Target, a TlpA family protein disulfide reductase from the Bacteroidota/Chlorobiota group: MKTVFYSIIFSSYLLFPSALPAQKKANLEGIAIGGTAPEIELPTVDGEVFRLSQLRGKLVLLDFWASWCAPCRRKMPRLLEVYDKYKNTGFDEGEKGFEIVLVSLDRNDNYWKSSIKKDSTGILLNVGDMKGWDCAAAKKYNVRIIPSSVLLDGKGKIIAIDLSPKDLSKKLKRLKRGGWFWF

Starting design, a minibinder of 65 residues: MTEKEKREVEIILAQMEQMEKEGDDPEEYLPPLVNYLSGALPGIKIKKGENYKEFKKYLKELLKQ

Predicted complex (target, then binder):
């Protein structure tokens, strides 16, 4: 009995540290409400350099997606409606406008571009480096599943994570300047 | 396959299962799924298969190797 017990403990102890599968990290680990959103520097679909800091002064939705992600693409019509409604809105903290940045985890720019065309998302800011899960922004944000999204205020501060399009619309309505105020 | 490559296949299988559960048209997404994995698994010739069902079966077999 003692010998068997020691063998089990010894075997478990020796195998645990080295035999454990890679620990799965939480999605968006280190991305917390109240924190500063990490800088993004990625090419646009048109080949220009995008930097997230260029959008200071606006509310910004970062949306991580791919052409192969059906639930990501299913959200696009609703996201376009929210964008159209709020793109020119003034908000409580002085933000002027709302932008959606679609960060693609595609590995092929033809499928990326054809999905933008099919979904009519070309009016949004489309960025990506064609590196799949090794996308520079996806690594900085610790994106482990898609769809994933982060809402930023005009100072680049994280104010919400993984809002549905419905909850995004409700959030933007509450932040709208004069939406509940005197004229 | 490396652990990273296995993770890529597992992510795609999870996506395919989610599409079935939600009633998405799987044949619409087959070309971009195949293309993505071809880039993610450069040392492996991805079999296109004739349809979504055969591709899913192929991916499950690939994980067993």
């Amino acid at each position: 009995m003692k010998t068997v017990f020691y063998s089990i403990i010894f075997s478990s102890y020796l195998l645990f540290p080295s035999a454990l599968p890679a620990q799965k990290k939480a999605n968006l680990e280190g991305i917390a409400i109240g924190g500063t959103a990490p800088e993004i520097e990625l090419p646009t679909v048109d080949g220009e350099v995008f930097r997230l800091s260029q959008l200071r002064g606006k509310l910004v939705l970062l949306d991580f997606w791919a052409s192969w992600c059906a639930p990501c693409r299913r959200k696009m019509p609703r996201l376009l409606e929210v964008y159209d409604k709020y793109k020119n809105t003034g908000f409580d903290e002085g933000e002027k406008g709302f932008e959606i940045v679609l960060v693609s985890l595609d590995r092929n720019d033809n499928y990326w571009k054809s999905s933008i065309k099919k979904d009519s998302t070309g009016i949004l800011l489309n960025v990506g480096d064609m590196k799949g899960w090794d996308c520079a922004a996806a690594k900085k944000y610790n994106v482990r599943i898609i769809p994933s999204s982060v809402l930023l205020d005009g100072k680049g501060k994280i104010i919400a994570i993984d809002l549905s399009p419905k909850d995004l619309s409700k959030k933007l309505k509450r932040l709208k300047r004069g939406g509940w105020f005197w004229f | 396959m490396t652990e990273k490559e296995k993770r890529e296949v597992e992510i795609i299988l999870a996506q395919m299962e989610q599409m079935e559960k939600e009633g998405d048209d799987p044949e619409e997404y087959l070309p971009p799924l195949v293309n993505y994995l071809s880039g993610a698994l450069p040392g492996i010739k991805i079999k296109k298969g004739e349809n979504y069902k055969e591709f899913k079966k192929y991916l499950k077999e690939l994980l067993k190797q």

The site on the target centered on a loop carrying W68 and C69, followed by a helix bearing A70, P71, R73 and R74. Around these lay R107, N108, Y111, S115 and K118, and loops holding G132 to D134 and I145 to P147. Every residue numbered above 65 in this account belongs to the target, and the others named belong to the binder.

The binder met the site with two helices and the loop between them. Its I12, Q15, Y29, P32, L33 and Y36 gathered around the target's W68, while salt bridges joined K4 to D134, E8 to R107, and both E22 and D24 to R74. All structures and outcomes described here were computed, and none was measured. Each round altered the running best, which at first was the starting design.

Round 1 made the substitution I12->V in the first helix, where the isoleucine lay against the target's W68. The variant came out behind in the prediction and was discarded. No reliable pose was obtained, so its contacts could not be read. Valine is one carbon shorter and may have fallen short of the tryptophan ring.

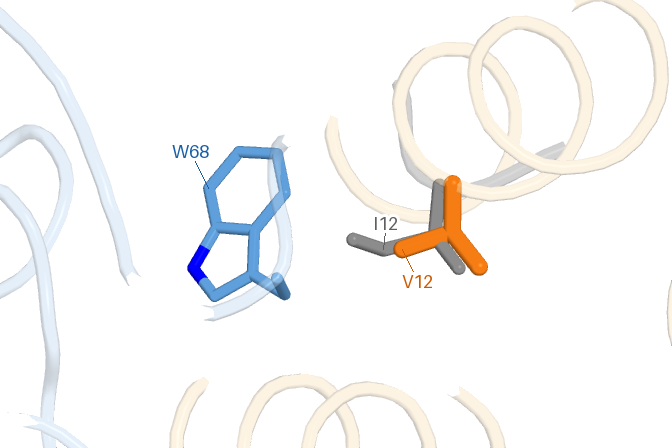
I12->V beside W68, with the old side chain in gray, the new one in orange and the target's residues in blue. Only one of the repeated predictions is pictured each time, with dashes for its possible hydrogen bonds; the text goes by what most predictions agree on, which may be fewer bonds.

Round 2 tried E8->D, at a glutamate that formed a salt bridge with the target's R107. The calculation disfavored it, and E8 stayed. The model could not place this binder with confidence. Since aspartate keeps the charge on a shorter side chain, the likely problem was reach.

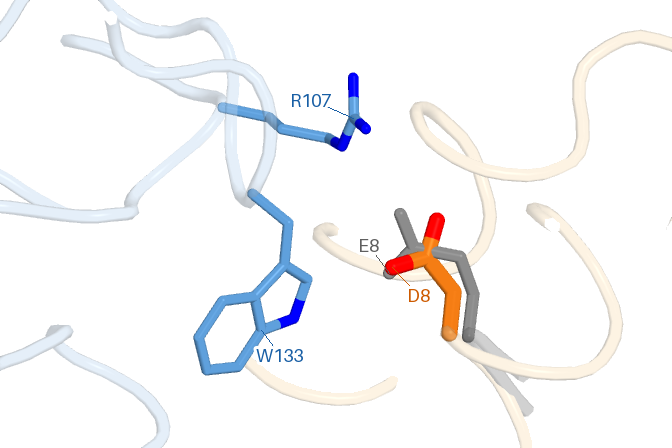
E8->D with the target's R107 and W133.

In round 3, Y36->D replaced a tyrosine of the second helix that touched W68, R107 and G132 and hydrogen-bonded to W133. The prediction was essentially unchanged, and the tyrosine was retained. D36 still met W68 and formed a salt bridge with R107, but the contacts with G132 and W133 were gone, as was that between A40 and R107. The new charge pair probably offset those losses.

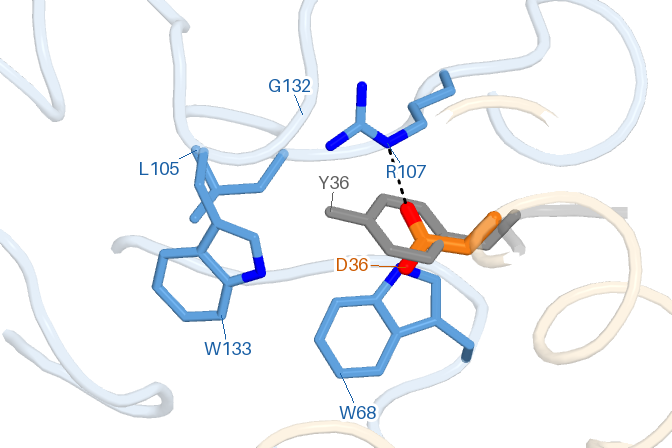
Y36->D among the target's W68, L105, R107, G132 and W133.

Round 4 tested Y36->I, again removing the ring that lay among W68, R107 and G132 and its hydrogen bond to W133. This was predicted to destabilize the complex and was set aside. The pose was too uncertain to interpret. Isoleucine offers neither tyrosine's hydroxyl nor aspartate's charge, which suggests that hydrophobic bulk alone was not enough here.

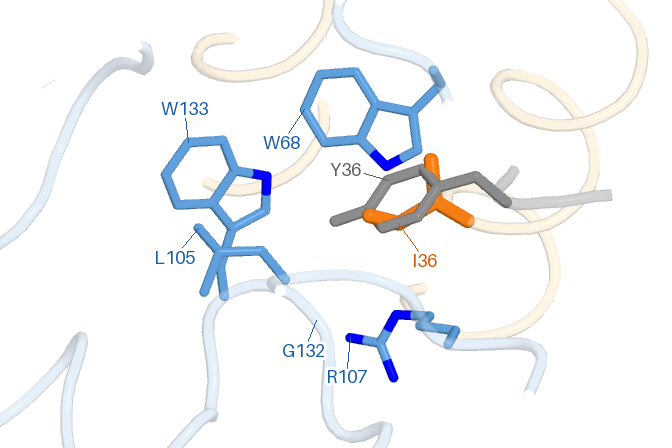
Y36->I with the target's W68, L105, R107, G132 and W133.

Round 5 turned to the binder's loop with D24->N. The aspartate rested against A70 and paired with R74. The modelled interface deteriorated, so D24 remained. No dependable structure emerged, but asparagine is close to aspartate in size and carries no charge, making the loss of attraction to R74 a plausible cause.

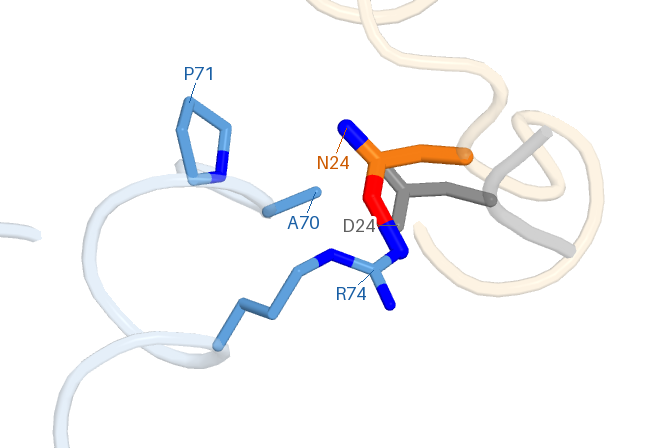
D24->N near the target's A70, P71 and R74.

Round 6 introduced L33->M at a leucine of the second helix that contacted W68. The variant was predicted to bind much more tightly and became the running best. M33 itself only grazed W68. The gains appeared elsewhere, as E8 acquired a hydrogen bond to W133 and E28 a salt bridge with R73. The flexible methionine may have let the helices settle differently against the target, although its own contacts did not explain the result.

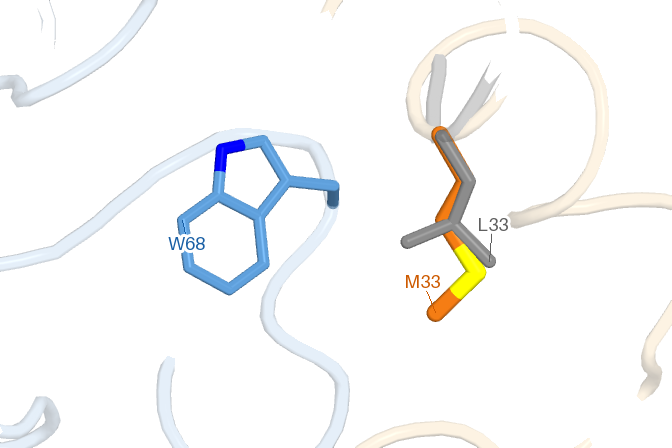
L33->M beside the target's W68.

In round 7, A40->L enlarged an alanine that sat against R107. The design came out behind the running best in the prediction and was dropped. Despite its size, L40 made only slight contact with R107, and E8 now leaned on W133 without hydrogen-bonding to it. A larger side chain seemingly fitted this edge of the site less well.

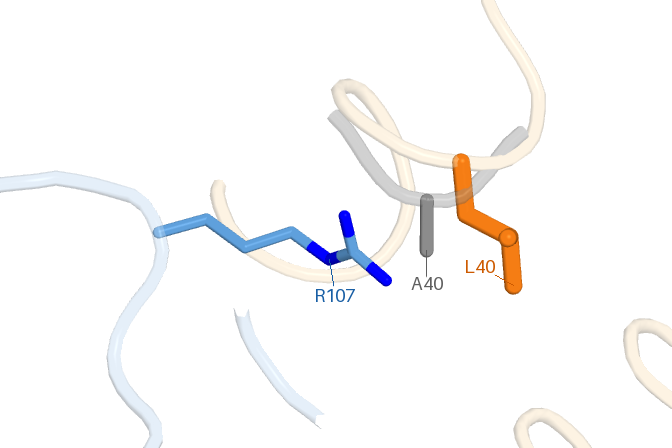
A40->L next to the target's R107.

Round 8 made Q15->Y in the first helix, where the glutamine touched W68, C69 and P71. The modelled interface improved, and the substitution was carried forward. Y15 kept those neighbors, extended to I146 and hydrogen-bonded to its backbone, although E8 lost its hydrogen bond to W133. Tyrosine probably suited the spot because its ring could cover nonpolar surface while its hydroxyl reached a main-chain partner.

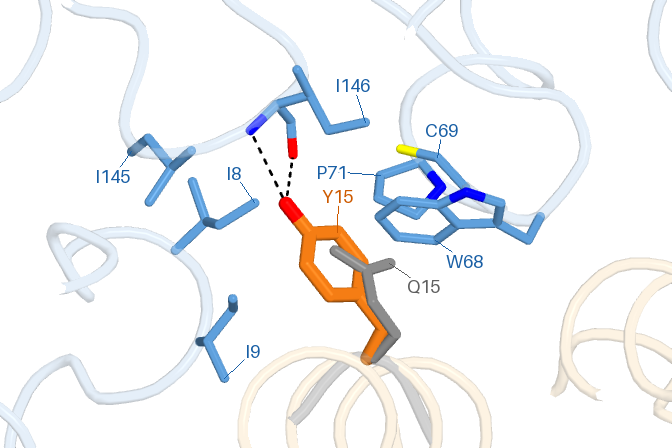
Q15->Y with the target's W68, C69, P71, I145 and I146, the earlier binder superimposed on the new pose.

Round 9 repeated D24->N in the design now carrying M33 and Y15, where D24 still contacted A70 and bridged to R74. The calculation strongly disfavored it, and it was rejected. N24 barely reached R74, while E22 switched from lying against that arginine to forming a salt bridge with it. A neighboring acid evidently could not make up for the charge lost from the loop.

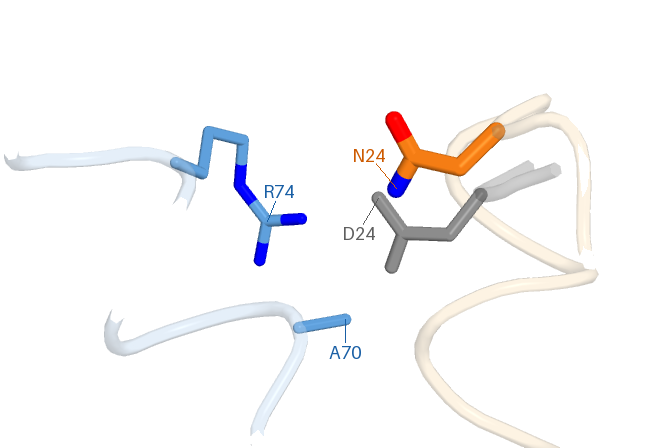
D24->N with the target's A70 and R74.

Round 10 exchanged the same partner of A70 and R74 through D24->S. Weaker binding was predicted, and the aspartate again stayed. S24 hydrogen-bonded to R74, and E22 once more took up a salt bridge. That hydrogen bond may explain why serine cost less than asparagine had in round 9, but neither neutral residue matched the carboxylate.

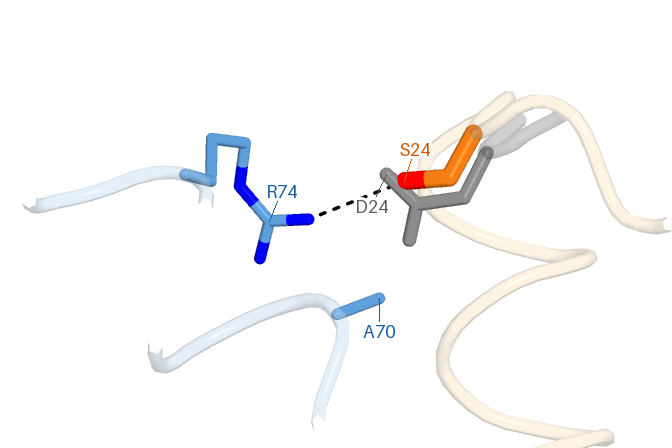
D24->S near the target's A70 and R74.

Round 11 combined E22->D + P32->K. The glutamate had been lying against R74, and the proline against S67, W68 and Y111. Together the substitutions were predicted to stabilize the complex, and both entered the running best. D22 formed a salt bridge with R74, while K32 kept the proline's neighbors despite bringing its positive charge close to R73. The contacts of P31 with Y111 and of M33 with W68 were lost. The new salt bridge could have helped, as could replacing a helical proline with a long, flexible residue, but this round could not separate the two.

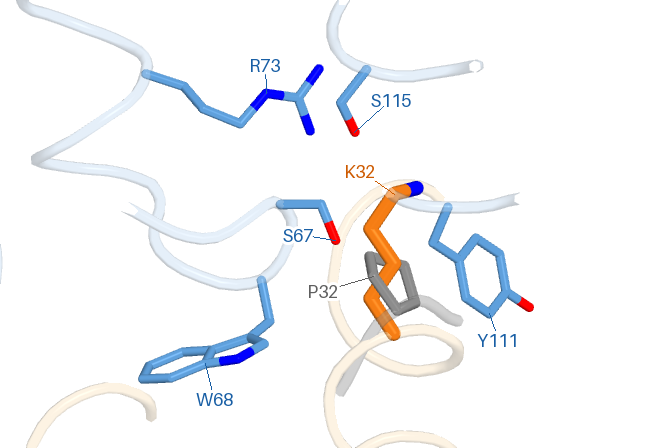
P32->K among the target's S67, W68, R73, Y111 and S115.

In round 12, P31->Y replaced a proline that by then only brushed Y111. The modelled interface deteriorated sharply, so P31 was kept. The tyrosine made no more than marginal contact with Y111 either, leaving the loss unexplained by contacts. The proline may have mattered for the shape of the second helix.

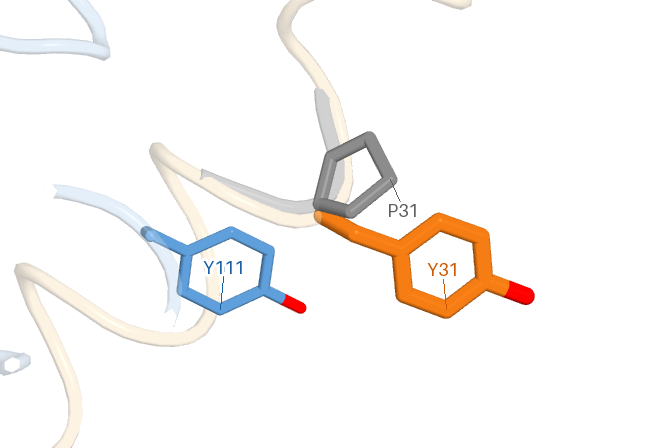
P31->Y near the target's Y111, with the earlier binder overlaid on the new pose.

Round 13 tried D22->P, late in the first helix, where the aspartate paired with R74. This variant fell far behind in the prediction and was abandoned. P22 had no lasting contact with the target, and D24 slipped off A70. New contacts of I11 with W68 and E28 with R73 did not compensate. Proline lacks the amide hydrogen needed for helical hydrogen bonding, so besides removing a charge it may have distorted the approach to the loop.

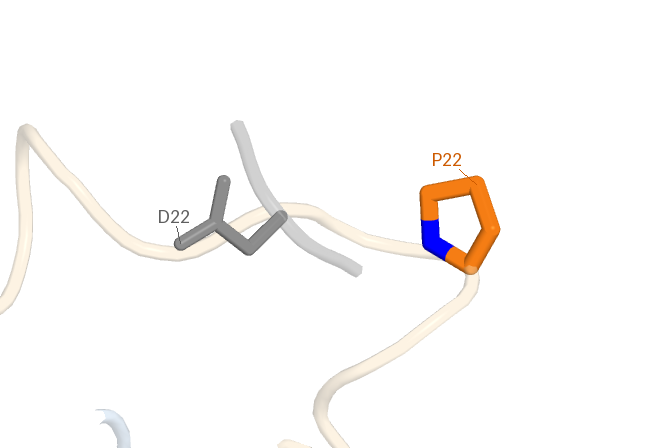
D22->P, with the earlier binder superimposed on the new pose.

Round 14 made A40->D at the alanine resting against R107. Much weaker binding was predicted, and the alanine remained. D40 did form a salt bridge with R107, and I11 reached W68, but M19 lost A70 and Y36 lost G132. Taken with the leucine result, this suggests that position 40 needed to stay small, and that even a well-matched charge could disturb packing elsewhere.

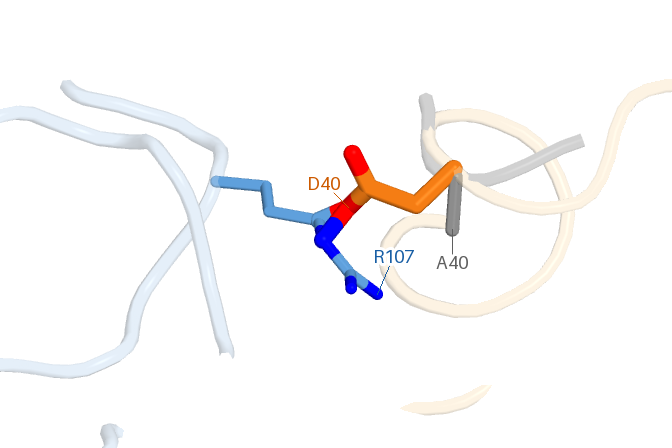
A40->D beside the target's R107.

Round 15 tested K32->R, at the lysine lying along S67, W68 and Y111 and close to R73. The calculation showed no clear preference, and K32 was retained. R32 preserved those contacts and added hydrogen bonds to S114 and S115, with its charge still near R73. Such bonds may be worth little when they merely replace bonds to water.

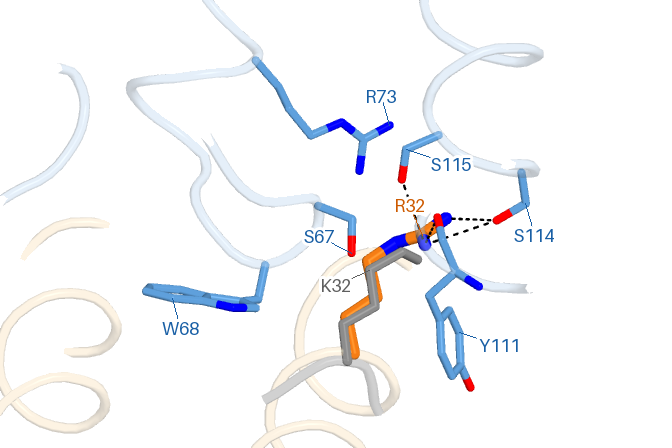
K32->R with the target's S67, W68, R73, Y111, S114 and S115.

In round 16, D22->E restored the original glutamate in place of the aspartate paired with R74. The predicted binding was about the same, and D22 stayed. E22 scarcely touched R74, so that salt bridge appeared dispensable. Because this variant amounted to the round 8 design with P32->K alone, it also pointed to the lysine as the main source of the gain in round 11.

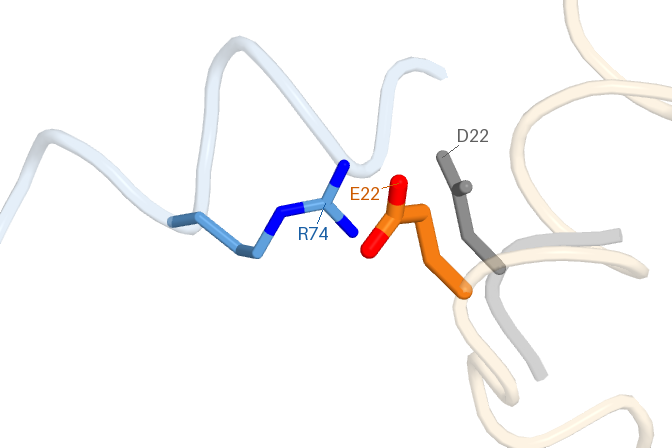
D22->E near the target's R74.

Round 17 combined E8->L + E28->R. In the running best, E8 bridged to R107 and had regained its hydrogen bond to W133, while E28 lay against K118 and formed salt bridges with it and R73. The pair was predicted to destabilize the complex severely and was discarded. The model found no trustworthy arrangement. Both acids had been removed from basic partners and one replaced by a like charge, but the blame could not be divided from this round.

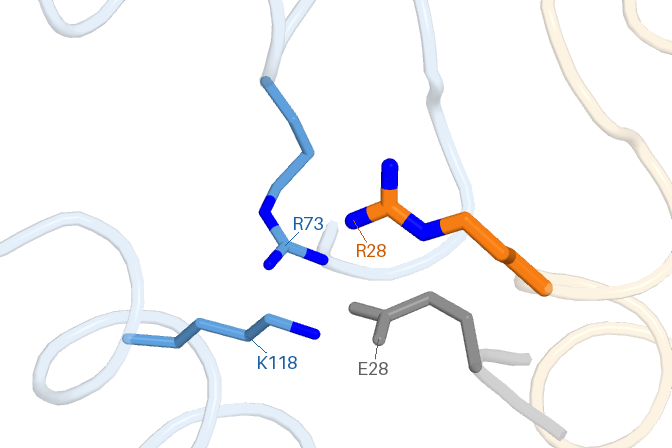
E28->R with the target's R73 and K118.

Round 18 made E8->L alone, at the glutamate linked to R107 and W133. It was strongly disfavored by the calculation, and E8 was kept. L8 lay against W133 but could form neither polar interaction. Y36 lost G132, and the binder's R7 came close to the like-charged R144, while D22 and E28 gained packing against R74 and R73. With round 2, this suggested that position 8 needed both the charge and the length of glutamate. E8->L sufficed for a large predicted loss, so the effect of E28->R remained unknown.

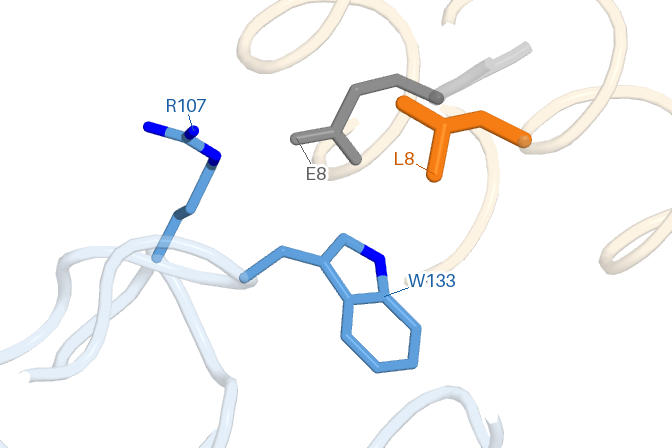
E8->L with the target's R107 and W133.

The best design overall was that of round 11, carrying Q15->Y + E22->D + P32->K + L33->M. It was predicted to bind much more tightly than the starting design, with a confidently modelled interface.

Its sequence was: MTEKEKREVEIILAYMEQMEKDGDDPEEYLPKMVNYLSGALPGIKIKKGENYKEFKKYLKELLKQ

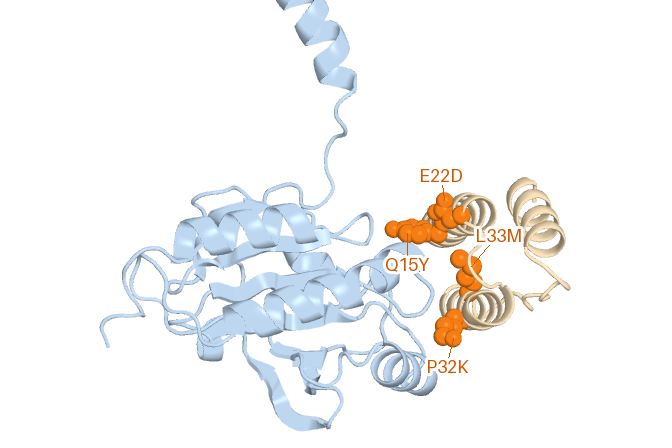
The whole final complex, with the target in pale blue, the binder in pale orange and the side chains that differ from the start as orange spheres.

For this target, the predictions favored a binder that surrounded W68 with I12, Y15, Y29, K32 and Y36. Position 12 did better with isoleucine than valine, and position 15 with a tyrosine able to reach the backbone of I146. Position 36 accepted tyrosine or aspartate, each with a polar partner on the target, and position 32 accepted lysine or arginine. Methionine was preferred to leucine at 33, probably for an indirect reason.

Around that center, the predictions favored acids facing the target's basic residues, above all glutamate at 8 for R107 and aspartate at 24 for R74. E28 paired with R73 and K118, though it was never tested alone, and either acid served at 22. The calculation disfavored shortening the side chain at 8 or 12, removing the charge at 8 or 24, placing proline at 22 or isoleucine at 36, exchanging P31 for tyrosine, and enlarging A40, even when that added a salt bridge.